Student: What is the target?

Tutor: It is a Peptidase M15C domain-containing protein from Deinococcus. The site spans a loop-rich surface and strands near the C-terminus.

Student: Here is the target sequence: MTDWTALIAARPSGATAAALIAAYGNPEGPGAGPSPQGGAWFTPSPAWARENLTTIPAEKLPHWPLLGGKAVSGVTVHRLVAAPLIATWAEVNRRGLAGRLRTFNGAAAFRHMGHDRSRPLSVHAFGAAFDVDAAWNAYGVPLAQQQIDRDVVRVFQECGWEWGGLWTDPYEDGMHFQWTDPLPGVRQPAWRDAMARGQGRAPKPTPAPAPAPATGIVVKPTVPVPVVLVPDGAEGWRDVAGQRTTLPGGTVVNATDPTRIWIAER

And here is the starting design, a 74-residue minibinder: MRKLEIDLSSLPGFEPNSVIEIVIFQARGKWYLQIIVNNEDRDARFYRKELDVDEDGRIKFDVKIDDFEEVEPF

Predicted structure:
Amino acid sequence: MTDWTALIAARPSGATAAALIAAYGNPEGPGAGPSPQGGAWFTPSPAWARENLTTIPAEKLPHWPLLGGKAVSGVTVHRLVAAPLIATWAEVNRRGLAGRLRTFNGAAAFRHMGHDRSRPLSVHAFGAAFDVDAAWNAYGVPLAQQQIDRDVVRVFQECGWEWGGLWTDPYEDGMHFQWTDPLPGVRQPAWRDAMARGQGRAPKPTPAPAPAPATGIVVKPTVPVPVVLVPDGAEGWRDVAGQRTTLPGGTVVNATDPTRIWIAER
Amino acid sequence: MRKLEIDLSSLPGFEPNSVIEIVIFQARGKWYLQIIVNNEDRDARFYRKELDVDEDGRIKFDVKIDDFEEVEPF
Repeated sequence: MTDWTALIAARPSGATAAALIAAYGNPEGPGAGPSPQGGAWFTPSPAWARENLTTIPAEKLPHWPLLGGKAVSGVTVHRLVAAPLIATWAEVNRRGLAGRLRTFNGAAAFRHMGHDRSRPLSVHAFGAAFDVDAAWNAYGVPLAQQQIDRDVVRVFQECGWEWGGLWTDPYEDGMHFQWTDPLPGVRQPAWRDAMARGQGRAPKPTPAPAPAPATGIVVKPTVPVPVVLVPDGAEGWRDVAGQRTTLPGGTVVNATDPTRIWIAER
Repeated sequence: MRKLEIDLSSLPGFEPNSVIEIVIFQARGKWYLQIIVNNEDRDARFYRKELDVDEDGRIKFDVKIDDFEEVEPF
């Protein structure tokens, strides 16, 4: 039986690095080092990682969204975040909503925000955040244009997750969820803690927002149409459904060189 | 045929077995091409290039893009 009151009460504030470090430890503590990825990325402290990181095996997250068209073997998070994520995803499955998410785009990520080492650590660096449907909810896309399923968002919010899609213009991050008490001034639904009070309910579908008028060059939907391409051996690229898809401005086509793709003018 | 060509080899973290997500979207009056590079053994990386759109609202073709900026959502 999930003790939602205890889980939700344990969330740290996301407002300061100090609150995150107090709750989750410091991934950039003694023994942390440079990352092969360079930039604002780092290799986390080995002691912190051994003490605090865990990988939730895929069988505990049934119907978890695919990473690039493939099922993951697990999801790495902070050990204090594992129970909340498992319990939340069980609620998503109980409501029949798991199929509404299309991609998983990562969880633990050891970096500072904004490609800037002078900025605070990302909540991903603590193992306390994850991204889904990134191609449908690009960073900085206004709330009204975000395509993530709002019934799924509502379940995560009811279970105590802060959703980046409600962050202040222009910093919306509709792919992003984090296990934090929401920052002061971030709009949250009044029902966000309903699960802790035994008041959780099936969400009703949110009406689709009106798309912004298109000023594009080729007549296509005004809403982004993501394409996921996988390698196809010596034949270049194909989408995960094995079909071509249409982008504004043209059609993505296979190339003879797997290091290149192109969008053709129609 | 005119084309907009994307050079994936210029993207840090790209490998022959990477999975690529592509989207063209508009936000706040500007058009962007975003590339997400996914690898099984590491975190996804996000790359973005603002697209030139002419005075008639058309994307500029006959170009090669090899100068993406990496973006970090948070």

Tutor: Every structure and binding outcome we discuss is computed, not measured. Each step makes swaps in the template, the best binder so far, and is compared with it.

Student: Take A44D/E70K. Binder Ala44 grazes target Trp41 and Asn105, and Glu70 makes a backbone hydrogen bond with target His115. What consequence does this have for binding?

Tutor: Predicted binding becomes much weaker, so the template stays. Asp44 hydrogen-bonds to target Asn105, but Lys70 hardly reaches His115. The charge reversal or the crowding from a larger residue at 44 could be responsible.

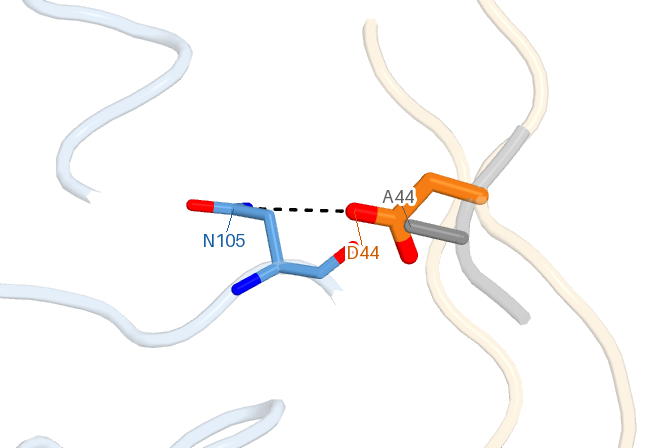
A44D beside target Asn105, with the old side chain gray, the new one orange and target residues blue. In every panel, a dashed line is a polar contact in that particular model; the discussion ignores those that don't recur across predictions.

Student: In N38A/E72D, binder Asn38 only brushes target Leu67 and Asn105. Glu72 hydrogen-bonds to target Trp41 and His115 and forms a salt bridge with Arg111. How is the favourability of binding affected?

Tutor: It is predicted to be about the same, and neither swap is kept. Ala38 has no lasting contact. Asp72 loses both hydrogen bonds but retains the salt bridge and packing, so those bonds seem dispensable.

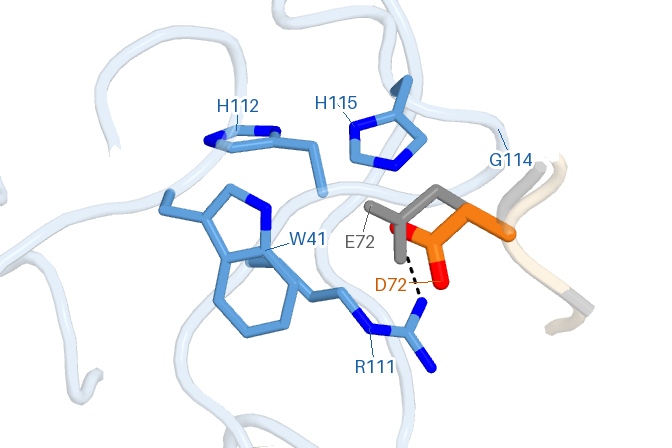
E72D with target Trp41, Arg111 and His115.

Student: With E21V/F74I, binder Glu21 hydrogen-bonds to target Asn105 and lies against Val228. Phe74 nestles among target Met113, Tyr139, Trp167, Tyr171 and Asp173. Would skipping this pair mean missing a better binder?

Tutor: No, drop it; predicted binding declines. Val21 cannot make the side-chain hydrogen bond. Ile74 loses target Tyr171, Asp173 and a backbone bond to Arg111. A ring probably fills this aromatic pocket better, though either swap may contribute.

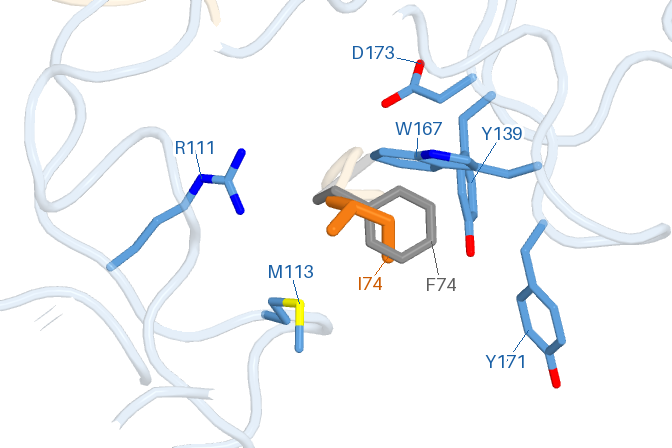
F74I among target Met113, Tyr139, Trp167 and Tyr171.

Student: For F61Y/P73A, binder Phe61 rests on target Gly249, Ala264 and Glu265, and Pro73 on Tyr139 and Met175. Is the binder improved?

Tutor: It appears not; predicted binding hardly changes, and the template stands. Tyr61 keeps Ala264 and Glu265. Ala73 makes only glancing contacts, but binder Val71 now meets target Tyr139, perhaps compensating.

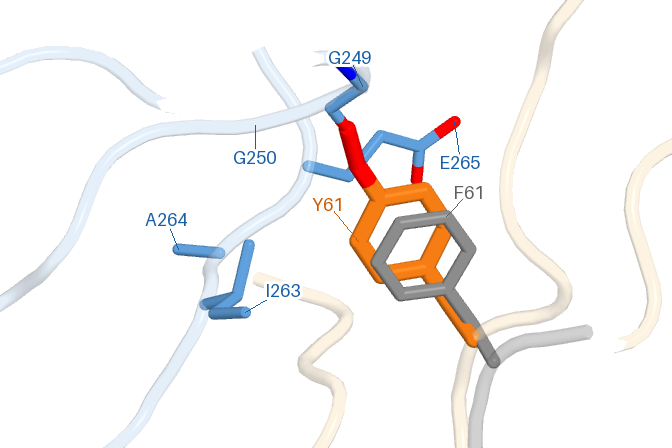
F61Y near target Gly249, Ala264 and Glu265.

Student: In V19L/F25V, binder Val19 touches target Gly68 and Val230, while Phe25 covers Ala138, Val141 and Pro224. What does this do to the strength of the complex?

Tutor: It weakens the modelled complex, so we discard it. Leu19 adds target Leu67 and Lys70, but Val25 holds only Ala138, and binder Gln26 loses its bond to target Gln145. Shrinking the ring plausibly costs more than leucine gains.

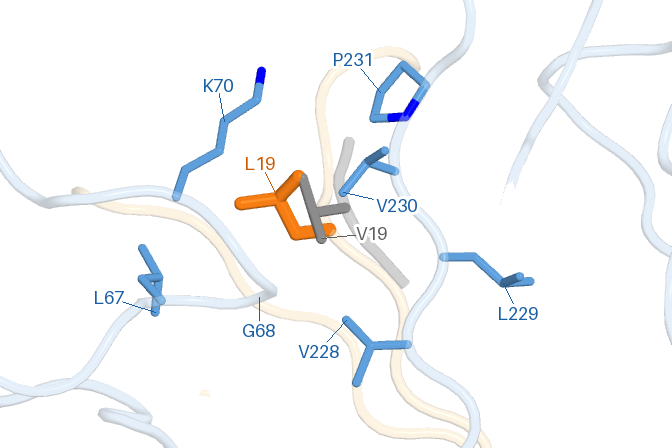
V19L with target Leu67, Gly68, Lys70 and Val230.

Student: Consider L8Q/D43F. Binder Leu8 sits against target Trp237, Thr259 and Ile261, and Asp43 against Trp41 and Ala109. Does this disrupt association?

Tutor: Yes, predicted association suffers, and the pair is set aside. The binder shifts. Phe43 adds target Gln37, but Gln8 and binder Phe14 both lose target Trp237. A polar amide may suit that greasy patch poorly, or the new ring may displace the binder.

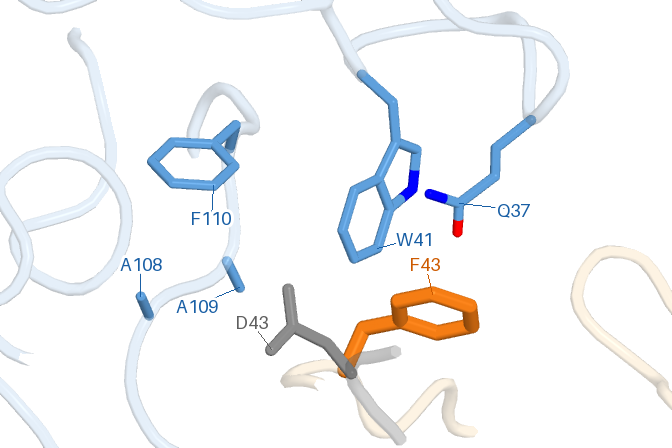
D43F near target Gln37, Trp41 and Ala109.

Student: In I20V/I36A, binder Ile20 pairs its backbone with target Leu229 and touches Trp237. Ile36 leans on target Ala134 and Ala135. What consequence follows for binding?

Tutor: Predicted binding becomes stronger, and this is the new template. Val20 keeps both contacts, Ala36 has no persistent partner, and binder Ala44 gains a backbone bond with target Asn105. Less bulk may let the binder settle differently, but the contacts don't clearly explain the gain.

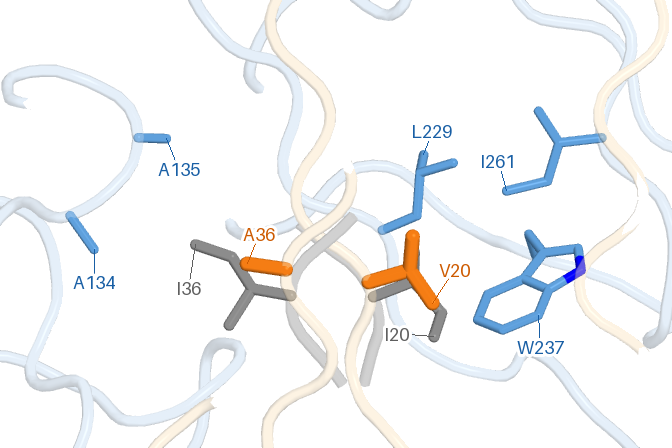
I20V and I36A with target Ala134, Ala135, Leu229 and Trp237.

Student: For I22N/V71H, binder Ile22 pairs its backbone with target Val227 and packs against Leu247 and Ile261. Val71 skims target His115. How does the favourability of binding respond?

Tutor: It goes down sharply in the prediction, so the template stays. The binder moves, Asn22 loses the pairing and most packing, and His71 merely brushes target Tyr139. The likelier cause is a polar group among hydrophobic side chains, unsettling the strand pairing.

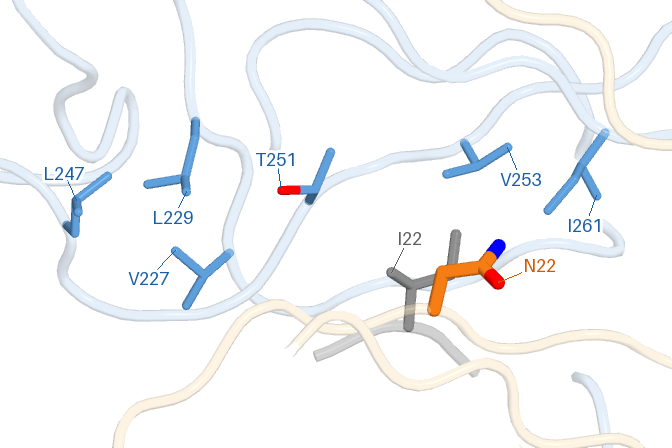
I22N among target Val227, Leu247, Val253 and Ile261.

Student: With E5R/I59P, binder Glu5 forms a salt bridge with target Arg260 and touches Trp262. Ile59 grazes target Ile217. Would skipping this pair mean missing a better binder?

Tutor: Yes, keep it; it is predicted to bind better and becomes the template. Arg5 gives up the salt bridge but stays on Trp262, and Pro59 has no regular contact. Binder Arg42 and Asp43 pick up target Gln37 and His124, respectively. Proline might stiffen its loop, but neither swap is isolated.

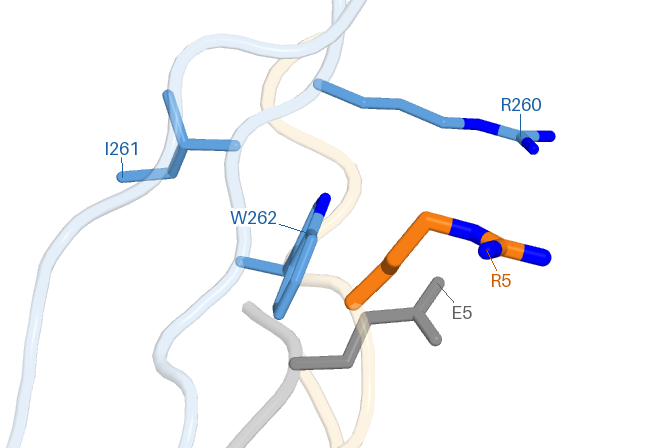
E5R beside target Arg260 and Trp262.

Student: In R5E/E72L, binder Arg5 lies on target Trp262. Glu72 bridges to target Arg111, hydrogen-bonds to His115 and touches Met113 and Gly114. Is the binder improved?

Tutor: It appears not; predicted binding is about level, so the template is unchanged. Glu5 restores the bridge to Arg260, while Leu72 keeps only packing with Gly114 and His115. The effects may cancel, or neither charge may matter much.

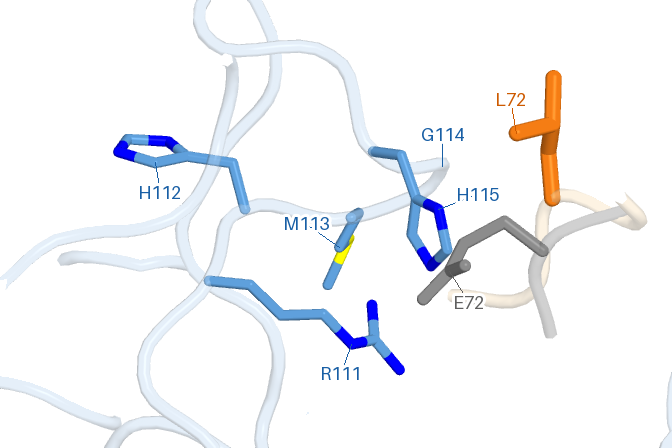
E72L with target Arg111, Met113, Gly114 and His115.

Student: For R2K/N38Q, binder Arg2 has slight contact with target Trp262, and Asn38 now hydrogen-bonds to target Asn105. What happens to the strength of the complex?

Tutor: It is predicted to weaken, so neither swap stays. Lys2 gains a backbone bond with target Glu265. Gln38 touches target Leu67 and Asn105 without the hydrogen bond, perhaps because it is too long.

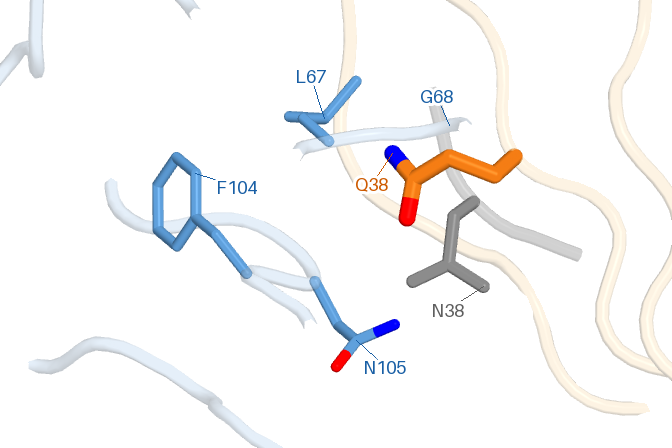
N38Q near target Leu67 and Asn105.

Student: Take N38Q/V53T. Binder Asn38 has that same bond, and Val53 has no consistent target contact. Does this disrupt association?

Tutor: Yes, predicted association is poorer, and we keep the template. Thr53 also stays clear. Gln38 bonds to the backbone of target Asn105, but binder Glu40 loses contacts with target Val72 and Ser73. Two declines sharing glutamine suggest that its extra length fits poorly.

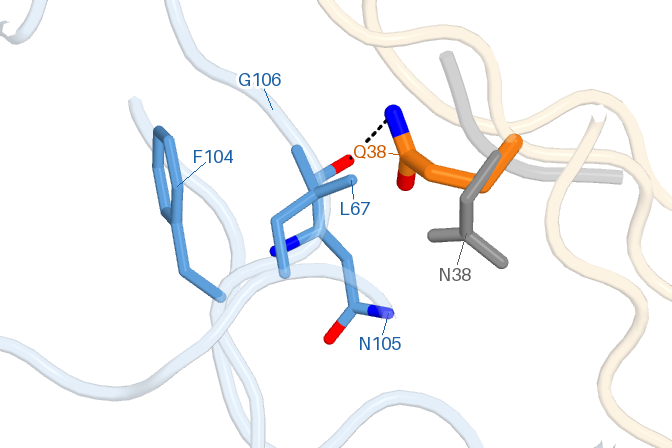
N38Q with target Leu67, Phe104, Asn105 and Gly106.

Student: In N17Q/N38A, binder Asn17 has no stable target partner, and Asn38 bonds to target Asn105. What is the consequence for binding?

Tutor: Predicted binding becomes far weaker, so this is discarded. Gln17 remains unengaged and Ala38 only skims target Leu67. Binder Arg42 loses target Gln37 and Trp41, and Asp43 loses His124. Alanine was tolerated earlier, when Asn38 made no hydrogen bond, so asparagine seems to matter once that bond forms.

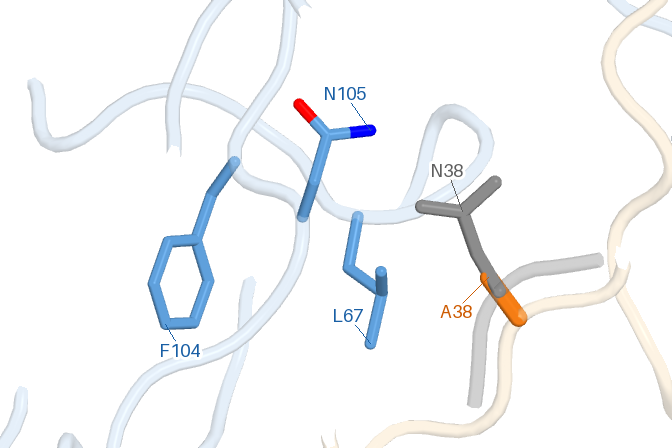
N38A beside target Leu67, Phe104 and Asn105.

Student: With R45M/F61V, binder Arg45 hydrogen-bonds to target Gln37 and rests on Trp41. Phe61 contacts target Ile263 and Glu265. How is the favourability of binding affected?

Tutor: The predicted favourability falls steeply, and the template holds. Met45 touches target Trp41 and His115 but loses the hydrogen bond, while Val61 loses its hold on the target. Since tyrosine was tolerated, 61 may need a large ring, though losing arginine could matter as much.

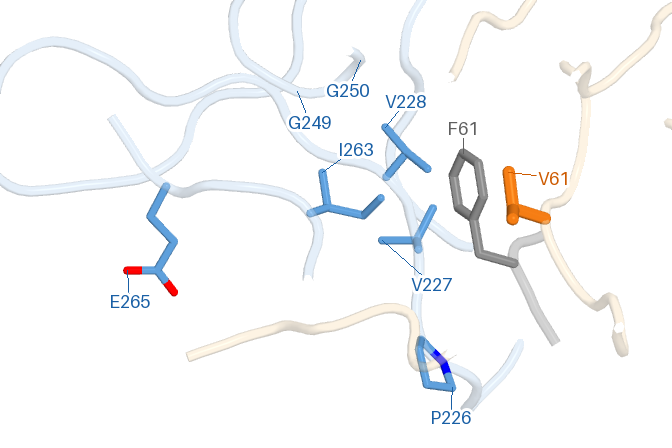
F61V near target Gly249, Ile263 and Glu265.

Student: For Q34M/R42I, binder Gln34 brushes target Ala138, and Arg42 lies against target Gln37 and Trp41. Would skipping this pair mean missing a better binder?

Tutor: No, drop it; predicted binding declines greatly. Met34 packs against Ala138, but Ile42 loses both partners, and binder Glu40 loses its bonds to target Ser73. A short, branched side chain probably cannot replace arginine's reach along tryptophan, although methionine may share the blame.

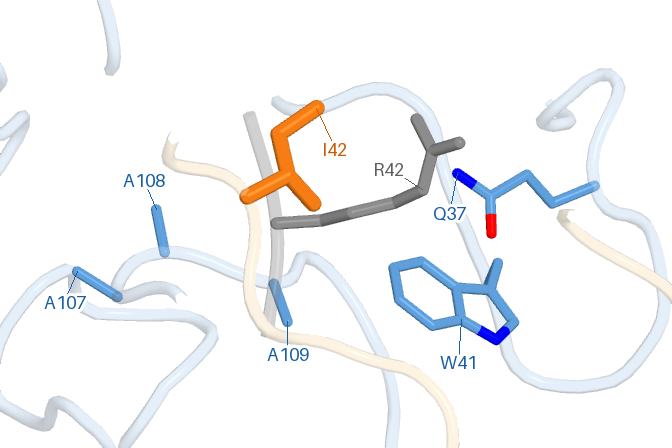
R42I with target Gln37, Trp41 and Ala107.

Student: In L8R/A27G, binder Leu8 now only grazes target Ile261, and Ala27 lightly touches target Pro142 and Gln145. Is the binder improved?

Tutor: It appears not; predicted binding worsens greatly, and the pair is rejected. The binder shifts, Arg8 finds no lasting partner, and Gly27 just skims Gln145. Binder Gln26 loses its bond to that target residue. Glycine may loosen the strand, and arginine, like glutamine earlier, may suit the hydrophobic surroundings of 8 poorly.

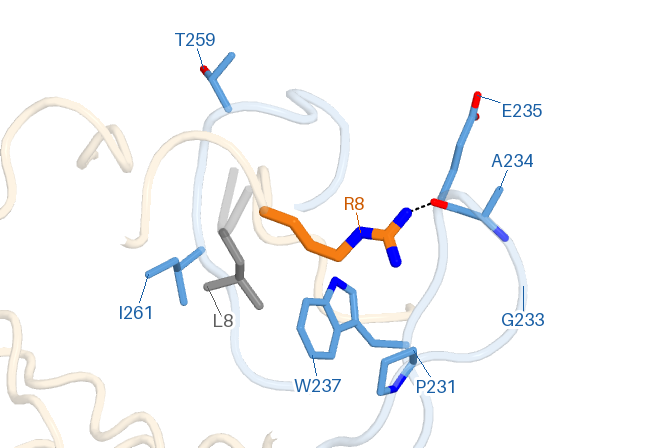
L8R near target Trp237, Thr259 and Ile261.

Student: Which design is best overall?

Tutor: The one carrying E5R/I20V/I36A/I59P. It is predicted to bind far better than the start, with a confidently modelled interface.

Its sequence is: MRKLRIDLSSLPGFEPNSVVEIVIFQARGKWYLQIAVNNEDRDARFYRKELDVDEDGRPKFDVKIDDFEEVEPF

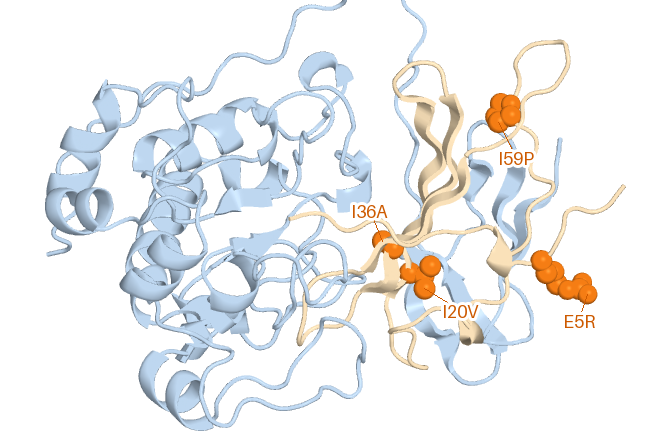
The final complex, with the target pale blue, the binder pale orange and side chains that differ from the start as orange spheres.

Student: What does this target want from a binder?

Tutor: Every swap came paired, so individual preferences are inferences. The predictions favor backbone pairing of binder Ile6 and Ile22 with target Ile261 and Val227, with hydrophobic side chains at binder 8 and 22. They favor rings at binder 25, against target Ala138 and Val141; at 61, near target Ile263; and at 74, in the target's Tyr139, Trp167 and Tyr171 pocket.

Around target Asn105, they favor hydrogen bonds from binder Glu21, Asn38 and the Ala44 backbone. Binder Arg42 and Arg45 suit target Gln37 and Trp41, and Glu70 suits target His115. Binder Arg28 bridges to target Asp169 and Glu172, though no step varies it.

Smaller residues at binder 20 and 36 are favored together, as are Arg5 and Pro59, while 72 and 73 look tolerant. The predictions argue against polar residues at binder 8 or 22, shrinking the rings, replacing Arg42 or Arg45 with hydrophobic residues, and changing Asn38 once it bonds to the target.